# Tuning a nanobody against an Actinomycetes nucleotidyltransferase family protein

The starting design was a 113-residue nanobody (VHH) that sat against a largely helical patch of its target, a nucleotidyltransferase family protein from Actinomycetes.

Target sequence: MRPSVLLRARRDEVLAALARIGAKDPWVFGSVARGEDDPGSDLDLLVTFPPDADIVTLLTLEEELAKILTVPVDVVSSGSSGRVLDRARAEAVPL

Starting nanobody: EVQLVESGGGVVQPGGSLRLSCVASRITVSSGAMAWYRQTPGNQRDWLATITSRGKLVYADSVKGRFTVSRDNAKNTVYLQMNSLRPEDTALYYCRDLLGGYWGQGTLVTVSS

Folding the sequences together gives this model.
Amino acid sequence: MRPSVLLRARRDEVLAALARIGAKDPWVFGSVARGEDDPGSDLDLLVTFPPDADIVTLLTLEEELAKILTVPVDVVSSGSSGRVLDRARAEAVPL
Amino acid sequence: EVQLVESGGGVVQPGGSLRLSCVASRITVSSGAMAWYRQTPGNQRDWLATITSRGKLVYADSVKGRFTVSRDNAKNTVYLQMNSLRPEDTALYYCRDLLGGYWGQGTLVTVSS
Repeated sequence: MRPSVLLRARRDEVLAALARIGAKDPWVFGSVARGEDDPGSDLDLLVTFPPDADIVTLLTLEEELAKILTVPVDVVSSGSSGRVLDRARAEAVPL
Repeated sequence: EVQLVESGGGVVQPGGSLRLSCVASRITVSSGAMAWYRQTPGNQRDWLATITSRGKLVYADSVKGRFTVSRDNAKNTVYLQMNSLRPEDTALYYCRDLLGGYWGQGTLVTVSS
């Protein structure tokens, strides 16, 4: 099943997981945002973390969301920098 | 009951290498993120490295280029290969199941000249 379909079906669970850690402003980017996802696609999210979050918070969220959605999830912090963040901002759409 | 058992610690000279193992029972090491931490006396446990369920590898800056995390799914084991060891790497090393929050009891690494 495509990540776009799974995300639509489980949207409230995804939002609840973000809320538990104080994360905000989830955006989708990558193939799901472009309408090009297939069953083998990842879900790419851009998320704003609270100031006390660290890399372990991000990695744990990725694993939690992957279990909820049954697809791999890549999370990018809006507070990061580099080519991945630039690509994410260029194509991101609201979750 | 979930158990994580670390081994492979010992005494090594500066510049040496060790490989730590973490054998899991009652969980599958590839079904979630597994991480390595270390702790020195009087300090909190410091995160070192993570291997995610899909095999993504992430390292703390302090060990990047010297330590490598890997796993062997057939043995349900996660490894930490530690190269170019320094005296400041002396610590108790733990593996952790990030989603379940389980810790091992640790294996001691001493780097001394």

All structures and binding effects here were computed, not measured. Numbering runs sequentially along each chain and follows no antibody scheme.

The nanobody's W47 (framework), T50 and V58 (CDR2) and L98 (CDR3) covered a hydrophobic patch formed by target I55, V56 and L59. Its A33, S53 and L99 gathered around target E63, while its R54 and K56 formed salt bridges with other acidic residues. Each variant was compared with the working design, the best so far, and substitutions were kept only when predicted binding improved.

## Round 1: L99N

Binder L99, in CDR3, rested against target E63, E64 and K67. In the computational screen, L99N was predicted to weaken binding sharply. No reliable pose emerged for the variant. Glutamate and lysine carry hydrocarbon stems beneath their charges, and leucine probably covered these better than a polar asparagine could.

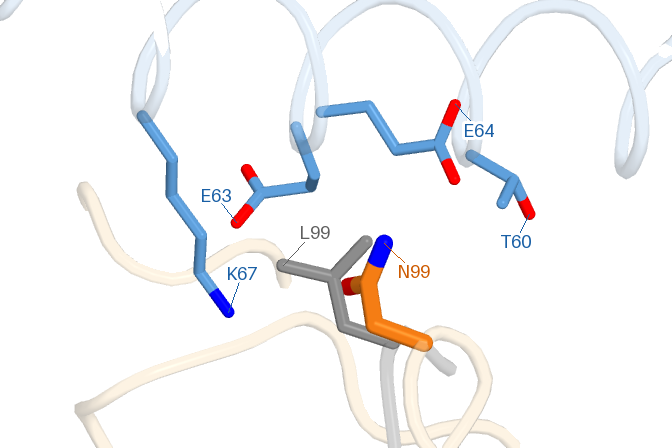
L99N beside target T60, E63, E64 and K67, with the old side chain gray, the new one orange and target residues blue. Only one of the repeated predictions is pictured each time, with dashes for its possible hydrogen bonds; a bond that most other predictions lack is treated as absent in the text.

## Round 2: G32P

Binder G32, in CDR1, only grazed target E63. Under G32P, predicted binding was much worse, and the complex could not be modelled with confidence. With so little direct contact to lose, the likelier problem was proline restricting the loop's backbone.

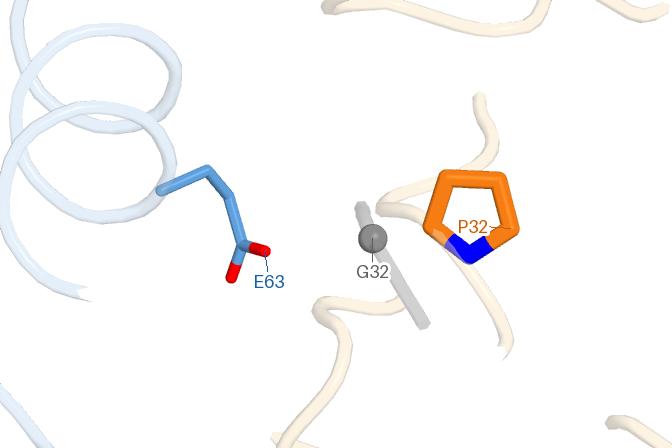
G32P near target E63.

## Round 3: R54W

Binder R54, in CDR2, formed salt bridges with target D42 and D74. What R54W did to predicted binding was strengthen it, and it entered the working design.

The tryptophan lay against target A66, T70, V71 and P72. Covering this mostly nonpolar surface apparently outweighed losing both the salt bridges and the backbone hydrogen bond from binder A33 to target E63.

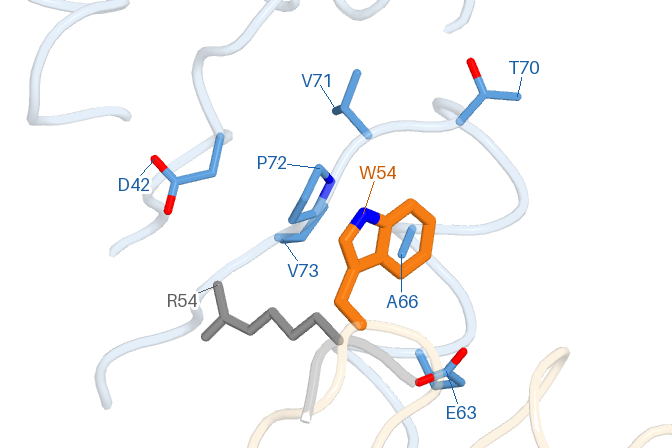
R54W among target D42, A66, T70, V71 and P72.

## Round 4: A33N

Binder A33, in CDR1, still sat against target E63. Against the working design, A33N lost heavily on predicted affinity and gave no dependable pose. The space beside the target helix may fit a methyl group but not a larger, polar amide.

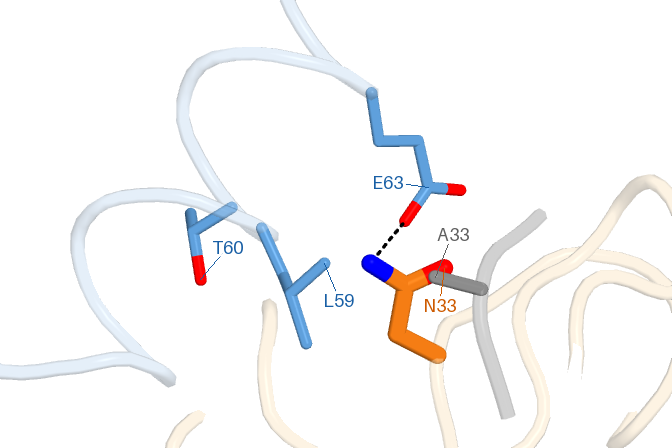
A33N facing target L59, T60 and E63.

## Round 5: S53H

Binder S53, in CDR2, hydrogen-bonded to target E63 through both backbone and side chain. For S53H, the computed binding call was greatly weakened relative to the working design.

Histidine kept that bonding and also leaned on the glutamate, so the contacts do not explain the loss. Fitting a ring into a serine-sized space may have introduced strain.

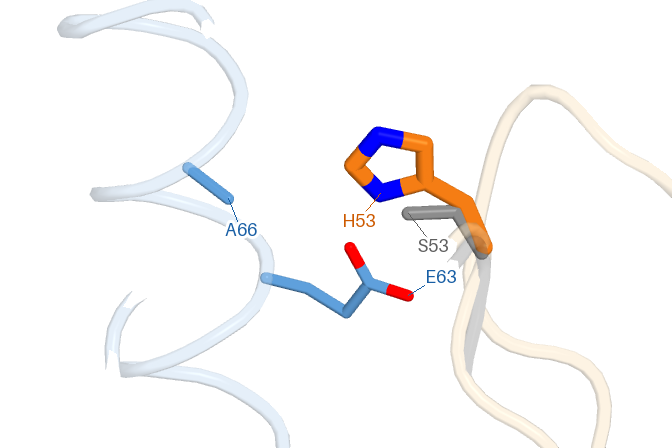
S53H beside target E63 and A66.

## Round 6: S31T/G32A

In CDR1, binder S31 made a backbone hydrogen bond to target K67, and binder G32 brushed target E63. S31T/G32A versus the working design was roughly a tie in predicted binding, so neither substitution was kept.

T31 preserved the backbone bond, which needs no particular side chain. A32 found no steady contact, and binder L98 came off target V56, apparently at little net cost.

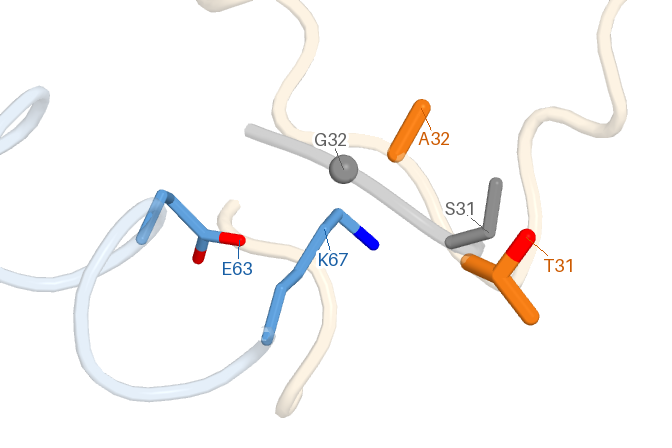
S31T/G32A near target E63 and K67.

## Round 7: W54I

Binder W54 covered target A66, T70, V71 and P72. The screen predicted that W54I would weaken binding severely. Isoleucine reached only target P72, suggesting that this position needed the breadth of the indole ring and that hydrophobicity alone was insufficient.

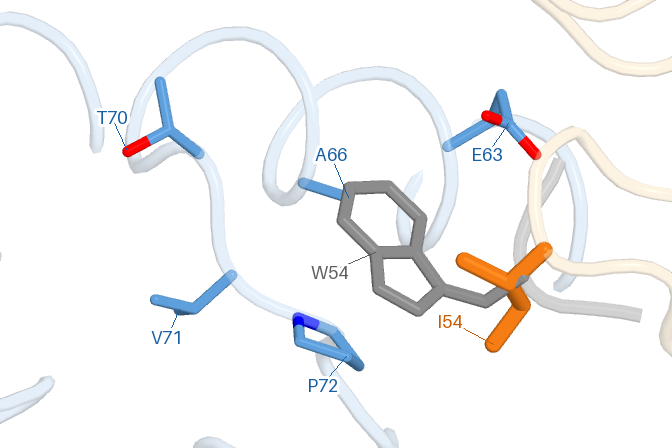
W54I with target A66, T70, V71 and P72.

## Round 8: S31K/G100S

Binder S31 had its backbone bond to target K67, while G100, in CDR3, had no steady target contact. Under S31K/G100S, modelled binding was better, and both substitutions were carried forward.

K31 merely skimmed target E63, S100 made no steady contact, and binder W54 lost touch with target A66 and T70. These contacts do not account for the gain, and neither substitution was tested alone, so neither can take the credit.

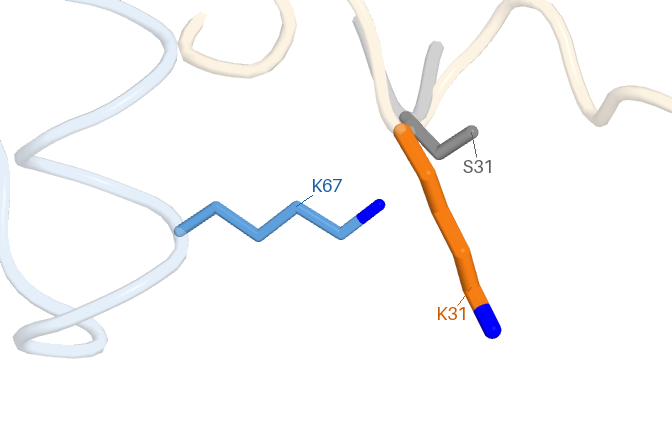
The S31K substitution near target K67.

## Round 9: T52H

Binder T52, in CDR2, made only glancing contact with target E63. The predicted effect of T52H was to strengthen binding, and it joined the working design.

Histidine settled against target L59 and hydrogen-bonded to target E62 and E63. Binder W47 gained contact with target L59, and binder W54 with target E63 and A66, although binder K56 lost its salt bridge to target E62. The larger side chain plausibly filled a gap where the hydrophobic patch meets the acidic one.

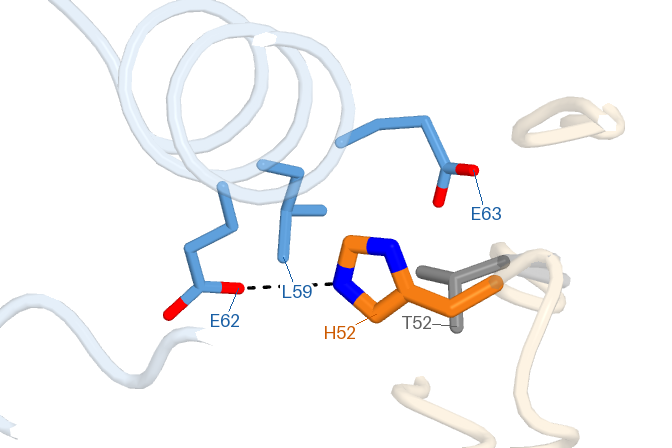
T52H facing target L59, E62 and E63.

## Round 10: H52L

Binder H52 now touched target L59 and bonded to target E62 and E63. Against the working design, H52L about tied on predicted affinity, so histidine stayed.

Leucine kept the L59 contact without the hydrogen bonds. Meanwhile, binder K56 regained its bridge to target E62, and binder K31 and L99 engaged target K67. Either reaching L59 mattered most, or these other contacts compensated for the missing bonds.

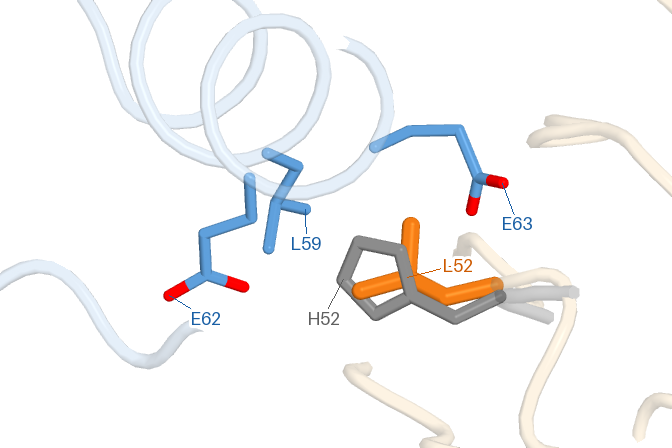
H52L facing target L59, E62 and E63.

## Round 11: A33P/L99I

Binder A33 touched target E63, and binder L99 lay across target E63 and E64. The computed call on A33P/L99I was much weaker binding than the working design.

Proline kept the E63 contact, but isoleucine had no steady partner. Binder L98 shifted from target V56 and T60 to L59, and binder W47 also lost target V56. Isoleucine's branching near the backbone may have displaced CDR3, though proline could share the blame.

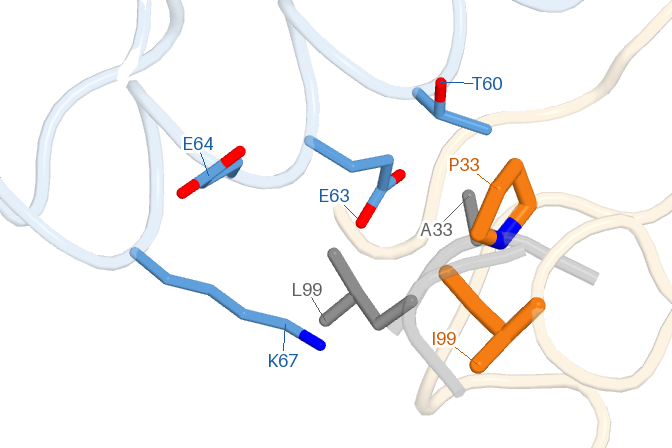
A33P/L99I with target T60, E63, E64 and K67.

## Round 12: H52Y/L99Y

Binder H52 engaged target L59, E62 and E63, while binder L99 covered target E63 and E64. In predicted binding, H52Y/L99Y versus the working design gave a large advantage to the working design. The variant could not be placed confidently. Either tyrosine might have crowded the helix, and this round could not separate them.

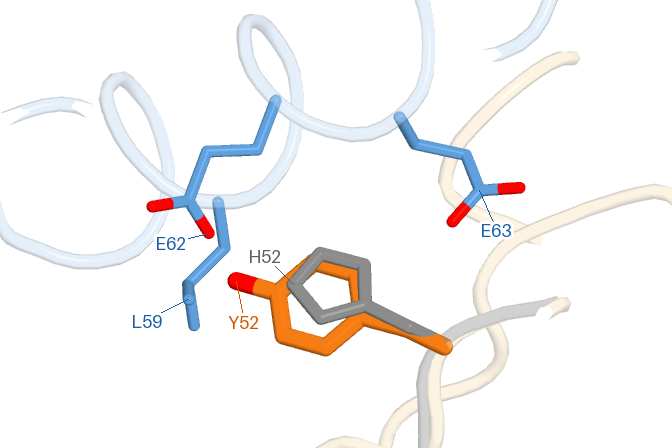
H52Y, overlaid on the earlier design's pose, with target L59, E62 and E63.

## Round 13: W54R

Binder W54 by now rested on target E62, E63, A66 and P72. In the screen, W54R, a return to the starting residue, was predicted to weaken binding greatly. No trustworthy pose resulted, but the outcome agreed with rounds 3 and 7 in suggesting a preference for a broad aromatic face.

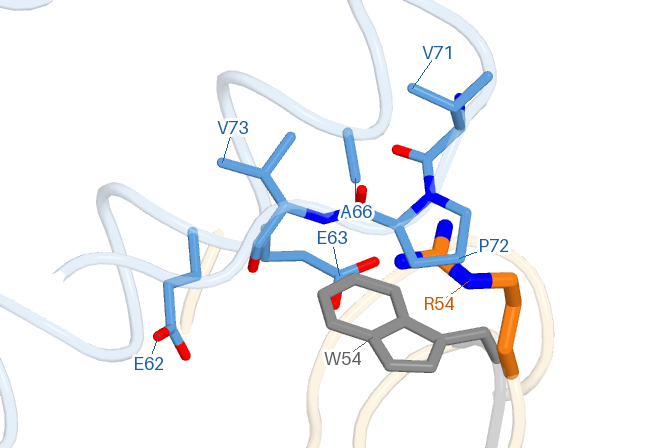
W54R, overlaid on the earlier design's pose, with target E62, E63, A66 and P72.

## Round 14: L98F

Binder L98, in CDR3, nestled against target V56 and T60. Under L98F, computed binding was far worse.

Phenylalanine held those contacts and added target L59, but neighbouring binder L99 lost target E64. The ring may have pushed its neighbour out of position, so that touching more of the target still gave a poorer fit.

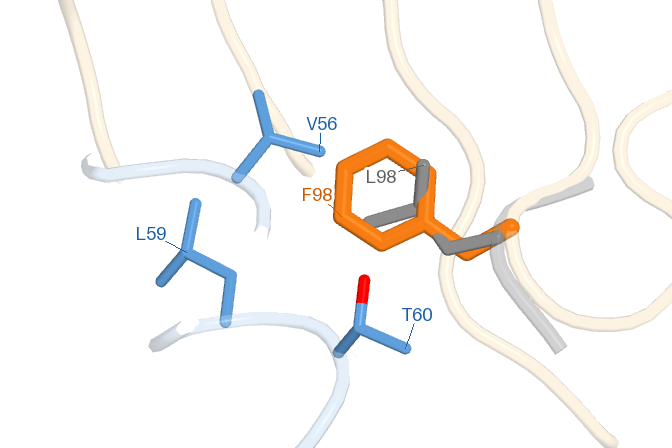
L98F against target V56, L59 and T60.

## Round 15: K56R

Binder K56, in CDR2, was at this stage paired with target D74. What K56R did to predicted binding was leave it about as it was, and lysine stayed.

Arginine formed salt bridges with both target E62 and D74. Surface ion pairs compete with water, which may explain why the added bridge brought no clear benefit.

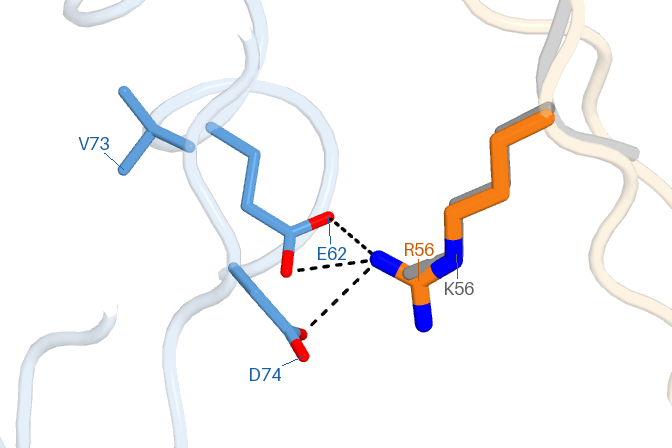
K56R near target E62, V73 and D74.

## Round 16: S53A

Binder S53 still held target E63 through its backbone and hydroxyl. Against the working design, S53A lost by a wide margin on predicted affinity, leaving no reliable pose.

Alanine is serine without the hydroxyl, so that group's hydrogen bond probably mattered. Together with S53H, this suggested a need for both small size and hydrogen bonding.

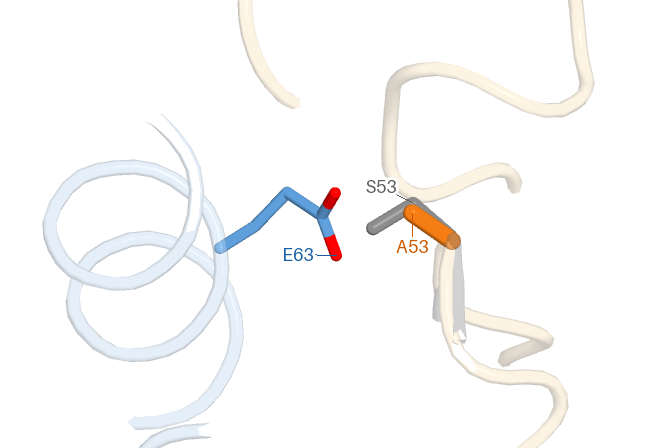
S53A, overlaid on the earlier design's pose, beside target E63.

## Round 17: G32K/L98Y

Binder G32 lightly touched target E63, and binder L98 contacted target V56 and T60. For G32K/L98Y, the modelled verdict was greatly weakened binding, with no convincing pose. Tyrosine may have met the same difficulty as phenylalanine in round 14, but the lysine's contribution was not isolated.

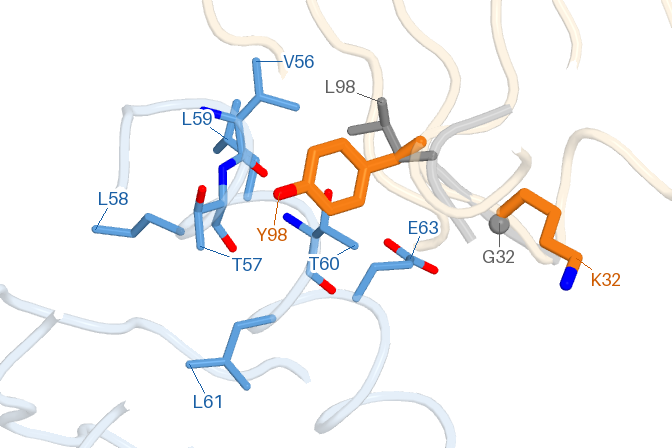
G32K/L98Y, overlaid on the earlier design's pose, with target V56, L59, T60 and E63.

## Round 18: G32E/W54R

Binder G32 grazed target E63, while binder W54 covered target E62, E63, A66 and P72. Comparing G32E/W54R with the working design, the predicted binding advantage went strongly to the working design.

E32 formed a salt bridge with target K67. R54 bonded to the backbone of target T70 and touched target V71 and P72. Binder H52 traded its hydrogen bonds with target E62 and E63 for one to the backbone of target L59, and binder L98 lost target T60. W54R alone had already been very costly, so it could explain this loss, and the new salt bridge evidently did not rescue it.

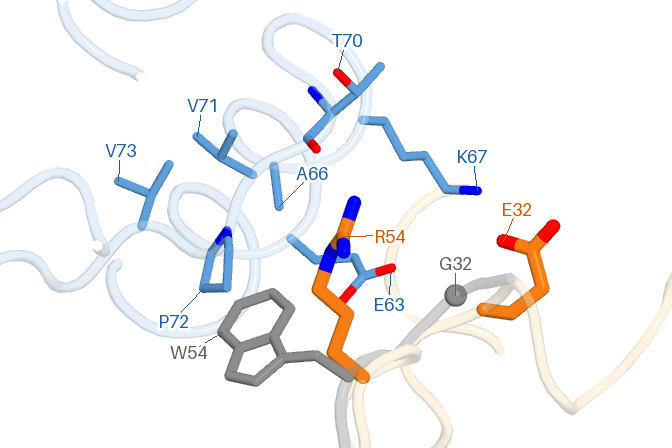
G32E/W54R among target E63, K67, T70, V71 and P72.

## Round 19: L99Y

Binder L99 lay on target E63 and E64. The screen predicted that L99Y would weaken binding substantially.

Tyrosine only brushed target K67, and binder L98 lost target T60, suggesting that the ring could not occupy leucine's place. This substitution could therefore account for round 12 by itself, leaving the effect of H52Y unknown.

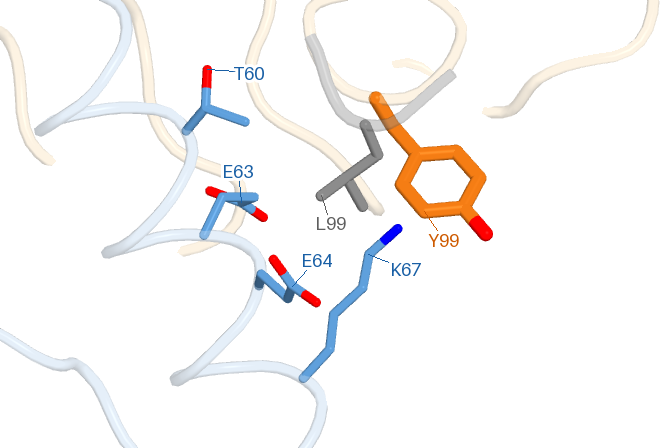
L99Y beside target T60, E63, E64 and K67.

## The final design and what this target wants

The best design overall was the working design from round 9, carrying S31K/T52H/R54W/G100S. It was predicted to bind far better than the start, with a confidently modelled interface.

Final sequence: EVQLVESGGGVVQPGGSLRLSCVASRITVSKGAMAWYRQTPGNQRDWLATIHSWGKLVYADSVKGRFTVSRDNAKNTVYLQMNSLRPEDTALYYCRDLLSGYWGQGTLVTVSS

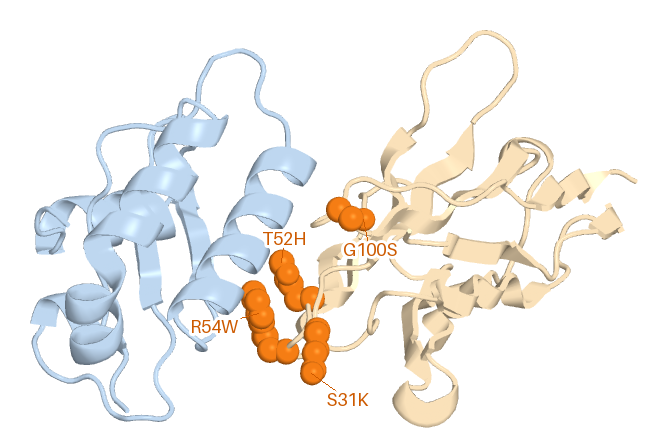
The whole final complex, with the target pale blue, the binder pale orange and side chains that differ from the start as orange spheres.

The predictions favor a binder that covers target I55, V56, L59 and T60 with largely nonpolar surface, here from W47, T50, V58 and L98, and fits closely around target E63. In CDR2, they favor a small hydrogen-bonding serine at 53 and a broad tryptophan at 54 reaching target A66 and P72. Binder position 52 does well with histidine or leucine, both of which reach target L59, and 56 accepts lysine or arginine opposite target D74. In CDR3, leucine is preferred at both 98 and 99, and in CDR1, alanine at 33. Binder K31 and S100 are supported only as a pair.

The predictions argue against proline at binder position 32, asparagine at 33 or 99, histidine or alanine at 53, isoleucine or arginine at 54, and the aromatic rings tried at 98 and 99. Although this site is acidic, they favor well-fitted packing over additional salt bridges.